# Fitting a nanobody to a STAS domain-containing protein

How does a binder cover a greasy helix while also satisfying the polar backbone of a neighbouring strand? That is the problem posed by this site on a STAS domain-containing protein from Bacillota, where methionines and a leucine sit among charged side chains. All structures and binding outcomes here are computed rather than measured.

Target sequence: MMKINVCNLDRFFQVVNSCEHPVKLVVSETSAEDLRGNVFVQNLLKDMQDGFTELNIETENSVDAMSLLRFMMEDGKNPEGCKDASLVTAA

Starting nanobody: QVQLQESGGGLVQAGGSLRLSCAASGNNISNFFMGWYRQAPGKEREFVAGIDEDETDYADSVKGRFTISRDNAKNTVYLQMNSLKPEDTAVYYCAAYDSEESGNYWGQGTQVTVSS

Here is the predicted structure of the unmutated complex.
Amino acid sequence: MMKINVCNLDRFFQVVNSCEHPVKLVVSETSAEDLRGNVFVQNLLKDMQDGFTELNIETENSVDAMSLLRFMMEDGKNPEGCKDASLVTAA
Amino acid sequence: QVQLQESGGGLVQAGGSLRLSCAASGNNISNFFMGWYRQAPGKEREFVAGIDEDETDYADSVKGRFTISRDNAKNTVYLQMNSLKPEDTAVYYCAAYDSEESGNYWGQGTQVTVSS
Repeated sequence: MMKINVCNLDRFFQVVNSCEHPVKLVVSETSAEDLRGNVFVQNLLKDMQDGFTELNIETENSVDAMSLLRFMMEDGKNPEGCKDASLVTAA
Repeated sequence: QVQLQESGGGLVQAGGSLRLSCAASGNNISNFFMGWYRQAPGKEREFVAGIDEDETDYADSVKGRFTISRDNAKNTVYLQMNSLKPEDTAVYYCAAYDSEESGNYWGQGTQVTVSS
């Protein structure tokens, strides 16, 4: 499981949707949902976003994991776009 | 928390080689994603190479010329740069991502200048 703090969810989901294997959003110890092609969950997360969004992700192989980790370094190099928090998250 | 310190940059003629080092302190980086990025004057910072325990990845512009490697005993990541071109001139930054704590870390950068 990797913990990620995502600024650009549109780009994140582009990477997720290109993965060959499930990319699961971990909601609880017993609940995880494959994000690939899950338009409802993806749109919900984008609509709720206020600054960075922390997600817990599970992947099945190292190639998909590398793609996501590379995204995380590239997303984090421009934190200015996620500095302003104006909405309260649902949690 | 992790501090990253790059070294090994300098001036080199086209066709030459350099080896960059990134020494990490403050934590063990064996489980981190480690990467090299570069920024040329007037351009955005771009990915060069990355390594995770299981995989390496390279930008298309450096494939076959650059090699990333890691020495976990020394807590250090390397970038071997061969067949250097003037287009490789940039400040090179070491990058680390801790997926357990969701932490990004960047070095201060080291200048690489390739003369024609």

Numbering is sequential along each chain and follows no antibody scheme. The site comprises the target's strand from Met2 to Asn5 and its helical stretch from Ser62 to Glu74. The binder lays Phe33, Tyr37 and Phe47 against the helix, pairs its Asp57 with target Arg70, and reaches the strand with its CDR3 loop.

Each round makes one mutation in the running best, initially the starting nanobody.

## CDR3 along the strand

### Round 1

Problem: Binder Ser102, in CDR3, rests against target Lys3 and Ile4 and hydrogen-bonds to the Asn5 backbone. Where does Ser102 to Tyr stand against the running best in predicted binding?

Solution: Behind it, so serine stays. Tyrosine touches target Lys3, Asn5 and Glu54 but gives up the backbone bond, while binder Tyr97 loses its contacts with the strand. The ring probably crowds the loop where it meets the target.

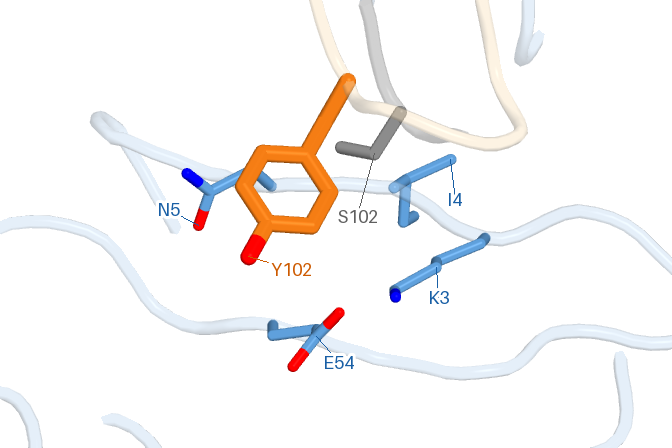
Ser102 to Tyr, with the old side chain gray, the new one orange, and target Lys3, Ile4, Asn5 and Glu54 blue. Here and below, any dashes link polar atoms that lie close in one sampled model; only those that persist from model to model count as bonds in the text.

### Round 2

Problem: Binder Tyr97, in CDR3, touches target Ile4, Leu69, Met72 and Met73 and hydrogen-bonds to the Lys3 backbone. Would dropping Tyr97 to Glu mean missing a better predicted binder?

Solution: No, drop it; predicted binding declines sharply. The model cannot place this variant reliably, so its contacts are unknown. Putting a charge where a ring sat among nonpolar side chains is likely costly.

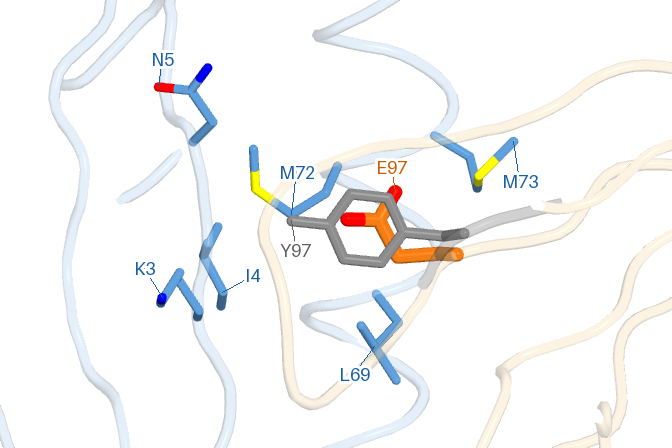
Tyr97 to Glu, with target Lys3, Ile4, Leu69, Met72 and Met73.

### Round 3

Problem: Binder Ser102 still meets target Lys3, Ile4 and the Asn5 backbone. Would you expect Ser102 to Gly to help the binder engage?

Solution: Yes, it is predicted to help, and it joins the running best. Glycine bonds to target Asn5 through its own backbone. Binder Asn104 gains contact with target Met73, though binder Glu55 leaves target Met66. Together with the tyrosine result, this suggests that the loop settles more easily without a side chain here.

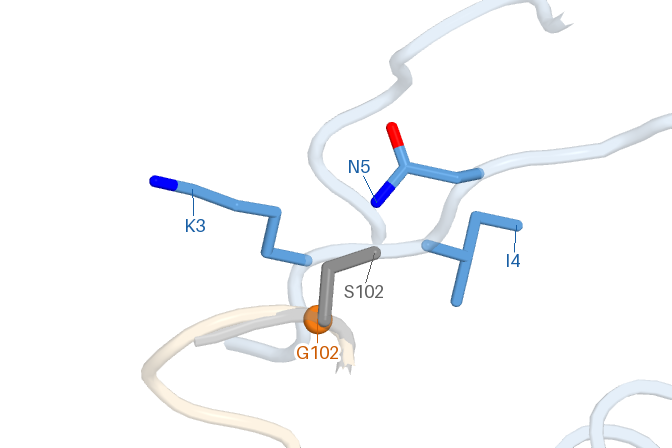
Ser102 to Gly, beside target Lys3, Ile4 and Asn5.

## The helix face

### Round 4

Problem: Binder Asp52, in CDR2, lies against target Met66 and Leu69. Does Asp52 to Pro leave predicted binding unchanged?

Solution: No, predicted binding falls steeply, and aspartate stays. Proline touches only target Met66. Binder Phe33 loses target Met66 and Met73, and binder Tyr37 shifts its hydrogen bond from target Glu74 to the Arg70 backbone. Proline's constrained backbone may distort CDR2 and unsettle its neighbours.

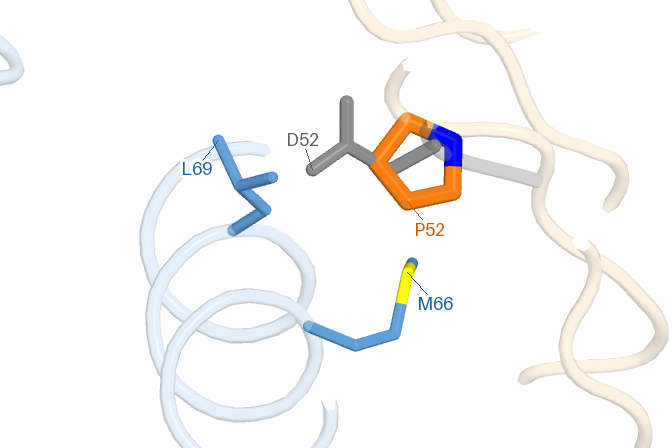
Asp52 to Pro, beside target Met66 and Leu69.

### Round 5

Problem: Binder Tyr97 now contacts target Leu69, Met72 and Met73 and bonds to the Lys3 backbone. True or false: the Tyr97 to Leu variant is predicted to bind less tightly than the running best.

Solution: True, so tyrosine stays. Leucine keeps target Leu69 and Met72 but loses Met73 and the bond to the strand. Being nonpolar seems insufficient without tyrosine's reach and shape.

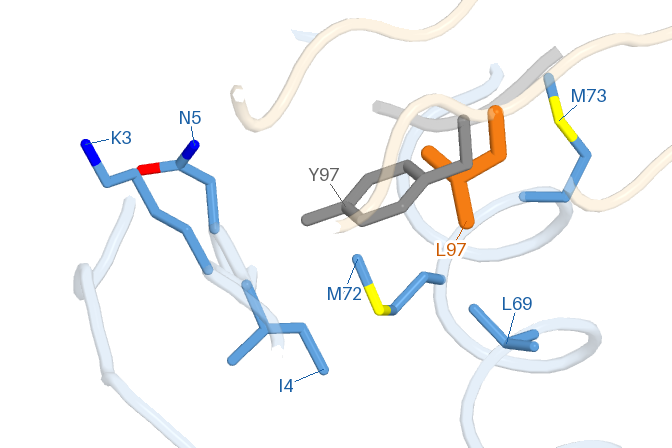
Tyr97 to Leu, with target Lys3, Leu69, Met72 and Met73.

### Round 6

Problem: Binder Ala95, at the base of CDR3, sits against target Met73. Where does Ala95 to Met stand relative to the running best?

Solution: Far behind in predicted binding, and it is set aside. No dependable model of the complex emerges. One inference is that target Met73 already fills the space over the alanine, leaving no room for a long side chain.

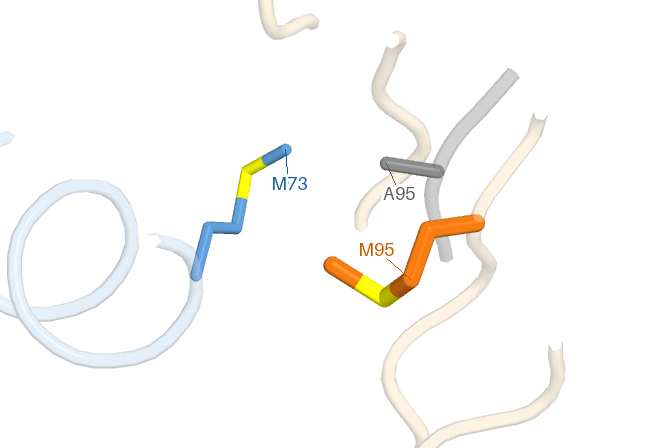
Ala95 to Met, with target Met73.

### Round 7

Problem: Binder Asp52 touches target Met66 and Leu69. Would leaving out Asp52 to Tyr mean missing a better predicted binder?

Solution: Yes, keep it; predicted binding improves, making this the running best. Tyrosine spreads over target Ser62, Ala65, Met66 and Leu69. Binder Glu53 gains a hydrogen bond to target Ser62, and binder Glu55 reaches target Val63. A neutral ring probably suits this largely nonpolar patch better than a carboxylate, which is costly to strip of water.

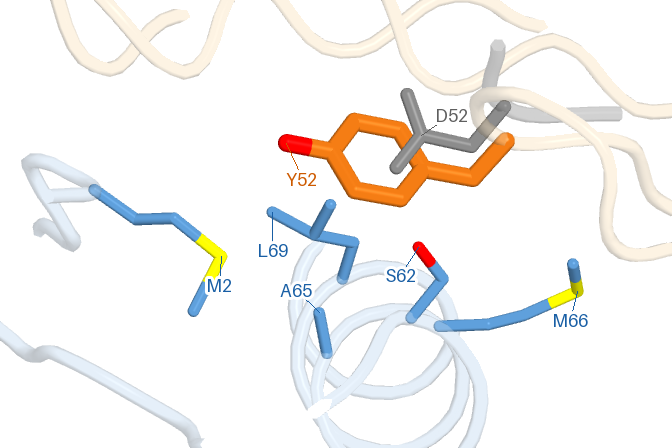
Asp52 to Tyr, with target Ser62, Ala65, Met66 and Leu69.

### Round 8

Problem: Binder Tyr52 covers target Ser62, Ala65, Met66 and Leu69. Would you expect Tyr52 to Leu to help engagement?

Solution: No, predicted engagement is about the same, and tyrosine is retained. Leucine loses target Ser62 but keeps the rest, while binder Glu55 and Ser99 gain target Met66 and Leu69, respectively. Covering this patch apparently does not require an aromatic ring.

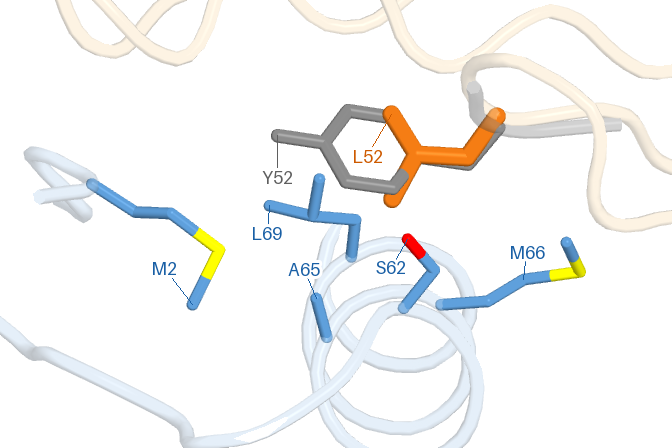
Tyr52 to Leu, with target Ser62, Ala65, Met66 and Leu69.

### Round 9

Problem: Binder Tyr52 remains on target Ser62, Ala65, Met66 and Leu69. Does Tyr52 to Met leave predicted binding unchanged?

Solution: No, it goes down, so tyrosine stays. Methionine touches target Ala65, Met66 and Leu69 just as leucine does, so those contacts do not explain the difference. Its more flexible chain may cost more to hold still.

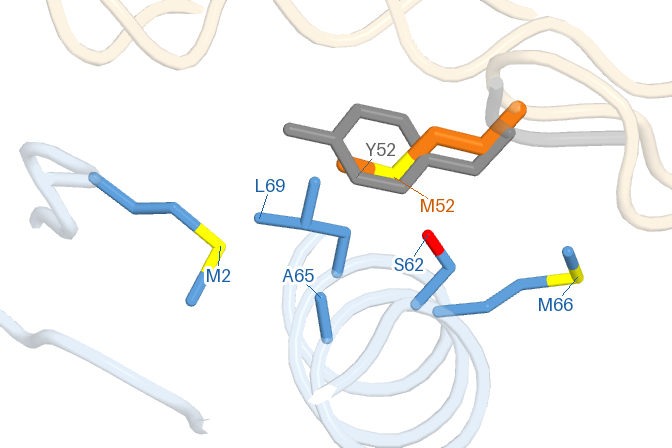
Tyr52 to Met, with target Ser62, Ala65, Met66 and Leu69.

## CDR3 between strand, helix and tail

### Round 10

Problem: Binder Glu100, in CDR3, only grazes target Lys3. True or false: the Glu100 to Asp variant is predicted to bind less tightly than the running best.

Solution: False; predicted binding is roughly equal, and glutamate stays. Aspartate has the same marginal contact with target Lys3. Shortening a peripheral side chain while keeping its charge probably changes little.

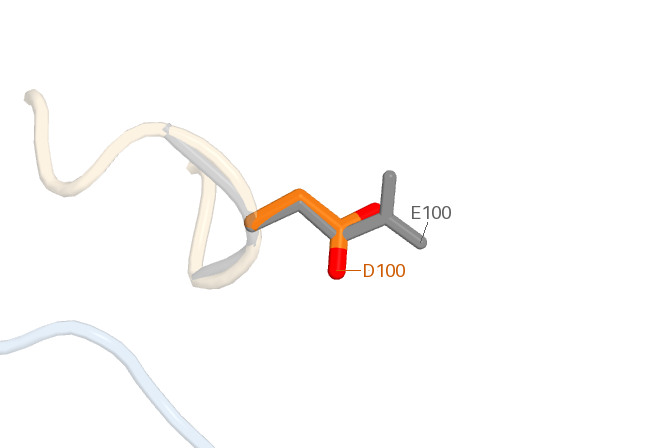
Glu100 to Asp, with no target residue near enough to be drawn.

### Round 11

Problem: Binder Gly103, in CDR3, makes no consistent contact with the target. Where does Gly103 to Arg stand relative to the running best?

Solution: Ahead in predicted binding, so it is carried forward. Arginine hydrogen-bonds to the backbone of Ser86 in the target's C-terminal tail, although binder Tyr97 loses its bond to target Lys3. The gain may come from a long hydrogen-bond donor reaching a partner that glycine cannot.

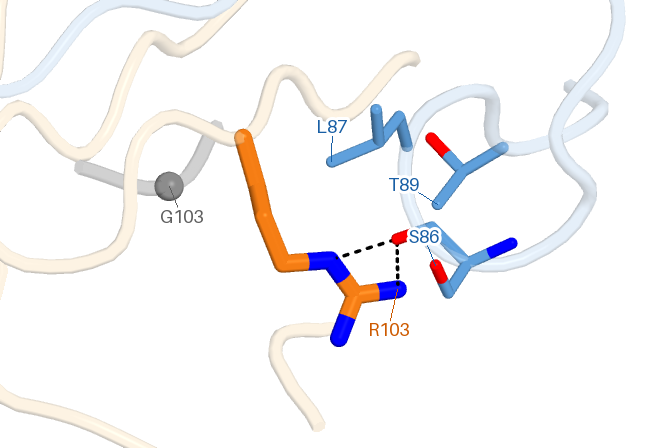
Gly103 to Arg, with target Ser86, Leu87 and Thr89.

### Round 12

Problem: Binder Tyr97 now touches target Ile4, Leu69, Met72 and Met73 and bonds to the Asn5 backbone. Would discarding Tyr97 to Trp mean missing a better predicted binder?

Solution: No, discard it; predicted binding is far weaker. Tryptophan keeps the same nonpolar partners and bonds to the target's Lys3 backbone instead, but binder Ala95 loses target Met73. The larger ring may wedge the surfaces apart, though the contacts hardly explain so large a drop.

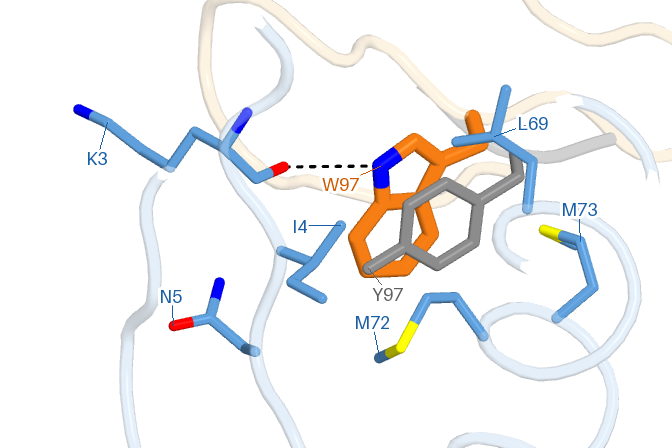
Tyr97 to Trp, with target Lys3, Ile4, Asn5, Leu69, Met72 and Met73.

### Round 13

Problem: Binder Ala96, in CDR3, just brushes target Met73. Would you expect Ala96 to Phe to help engagement?

Solution: No, modelled engagement seems unaffected, and alanine stays. Phenylalanine also scarcely meets target Met73. Binder Glu55 and Asp57 gain target Met66, and binder Tyr97 switches its bond from target Asn5 to Lys3, with no clear net benefit. The added ring probably points away from the interface.

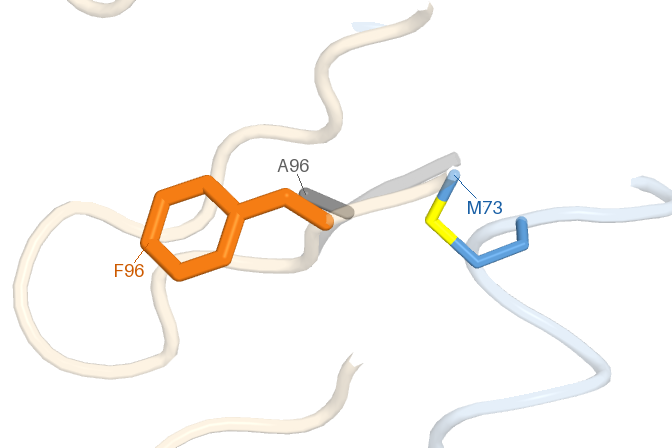
Ala96 to Phe, with target Met73.

### Round 14

Problem: Binder Asn104, in CDR3, leans on target Met73, and its backbone bonds to target Thr89. Does Asn104 to Phe leave predicted binding unchanged?

Solution: No, it goes down, and asparagine stays. Phenylalanine touches target Met72 and Met73, but the Thr89 bond disappears. Binder Ala95 loses target Met73, while binder Tyr97 loses target Ile4 and rearranges its hydrogen bonds. These disturbances seem to outweigh the new contacts, including that of binder Asp57 with target Met66.

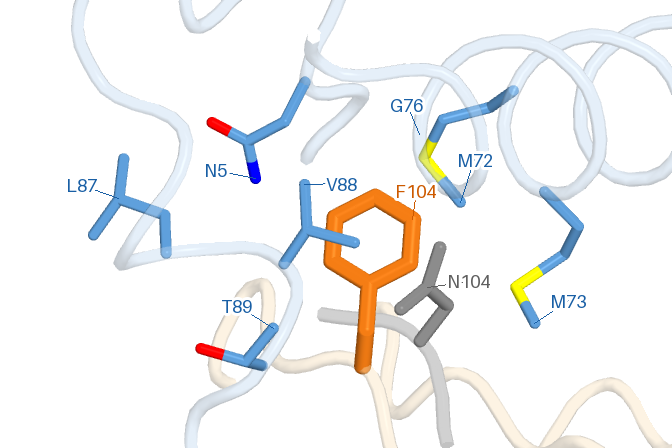
Asn104 to Phe, with target Asn5, Met72, Met73 and Thr89.

### Round 15

Problem: Binder Ser99, in CDR3, touches target Met2 and pairs backbone to backbone with target Lys3. True or false: the Ser99 to Thr variant is predicted to bind less tightly than the running best.

Solution: False; it is predicted to bind more tightly and becomes the running best. Threonine keeps serine's contacts and adds target Leu69. The backbone of binder Glu101 now bonds to target Asn5, and binder Glu55 regains target Met66. The extra methyl group probably fills a small gap between strand and helix.

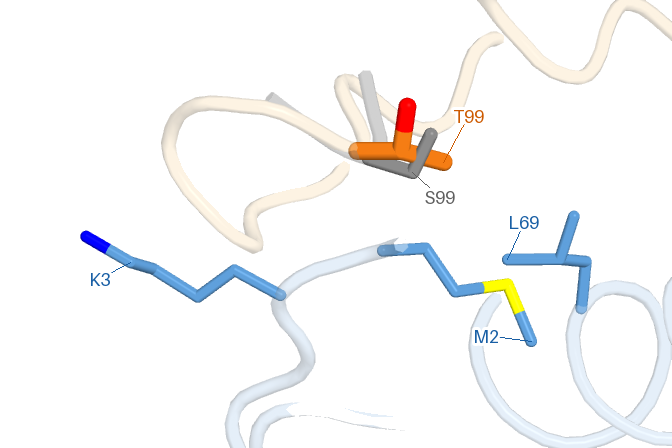
Ser99 to Thr, with target Met2, Lys3 and Leu69.

### Round 16

Problem: Binder Tyr97 lies among target Ile4, Leu69, Met72 and Met73 and bonds to the Asn5 backbone. Where does Tyr97 to Arg stand relative to the running best?

Solution: Far behind in predicted binding, so tyrosine stays. Arginine bonds to the target's Lys3 backbone but keeps only Met72 among the nonpolar partners. Binder Thr99 loses target Met2, and binder Glu101 loses its bond to target Asn5. As with glutamate, a flexible, charged side chain seems a poor substitute for this ring.

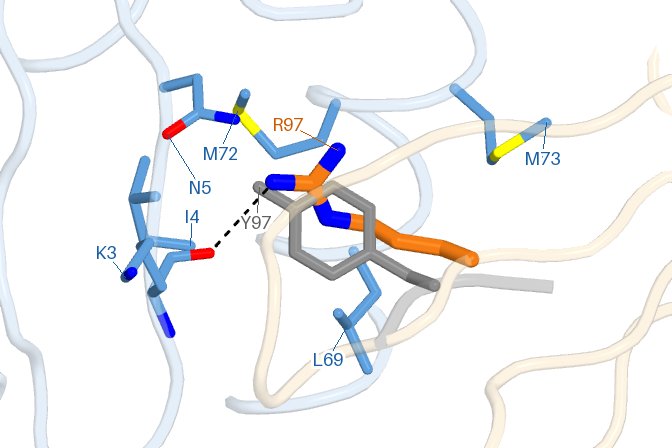
Tyr97 to Arg, with target Lys3, Ile4, Asn5, Leu69, Met72 and Met73.

## The whole interface

The overall best design carries Asp52 to Tyr, Ser99 to Thr, Ser102 to Gly and Gly103 to Arg. It is predicted to bind far better than the starting nanobody, and its interface is modelled with confidence.

Final sequence: QVQLQESGGGLVQAGGSLRLSCAASGNNISNFFMGWYRQAPGKEREFVAGIYEDETDYADSVKGRFTISRDNAKNTVYLQMNSLKPEDTAVYYCAAYDTEEGRNYWGQGTQVTVSS

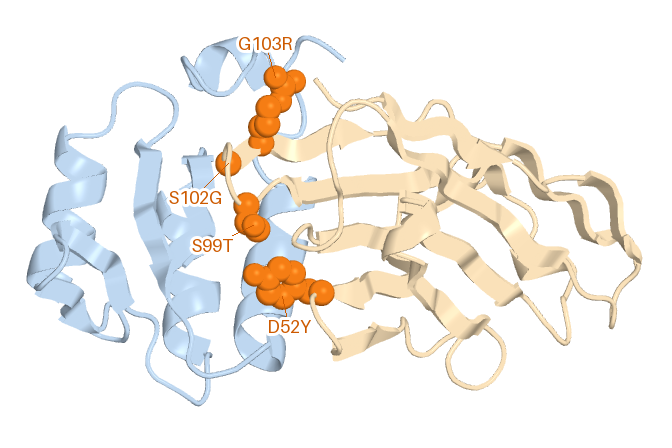
The final complex, with the target pale blue, the binder pale orange and the side chains that differ from the start as orange spheres.

On the helix, the predictions favor well-fitted nonpolar cover for target Met66, Leu69, Met72 and Met73. Binder Tyr97 links this surface to the strand and outperforms glutamate, leucine, tryptophan and arginine. Binder position 52 takes tyrosine or leucine about equally well, while position 95 appears to need something small, like alanine. The binder's Phe33, Tyr37, Phe47, Trp106 and salt-bridging Asp57 also meet the helix, though no round tests them.

Along the strand, the predictions favor backbone hydrogen bonds from compact binder residues, with threonine at 99 and glycine at 102. They also favor arginine at 103, although its bond to the target's tail is not among the final model's contacts, leaving the reason uncertain. The mutations tried at binder positions 96 and 100 make little difference.

The predictions argue against replacing the binder's Tyr97, placing proline or methionine at 52, or adding bulky side chains at 95, 102 or 104.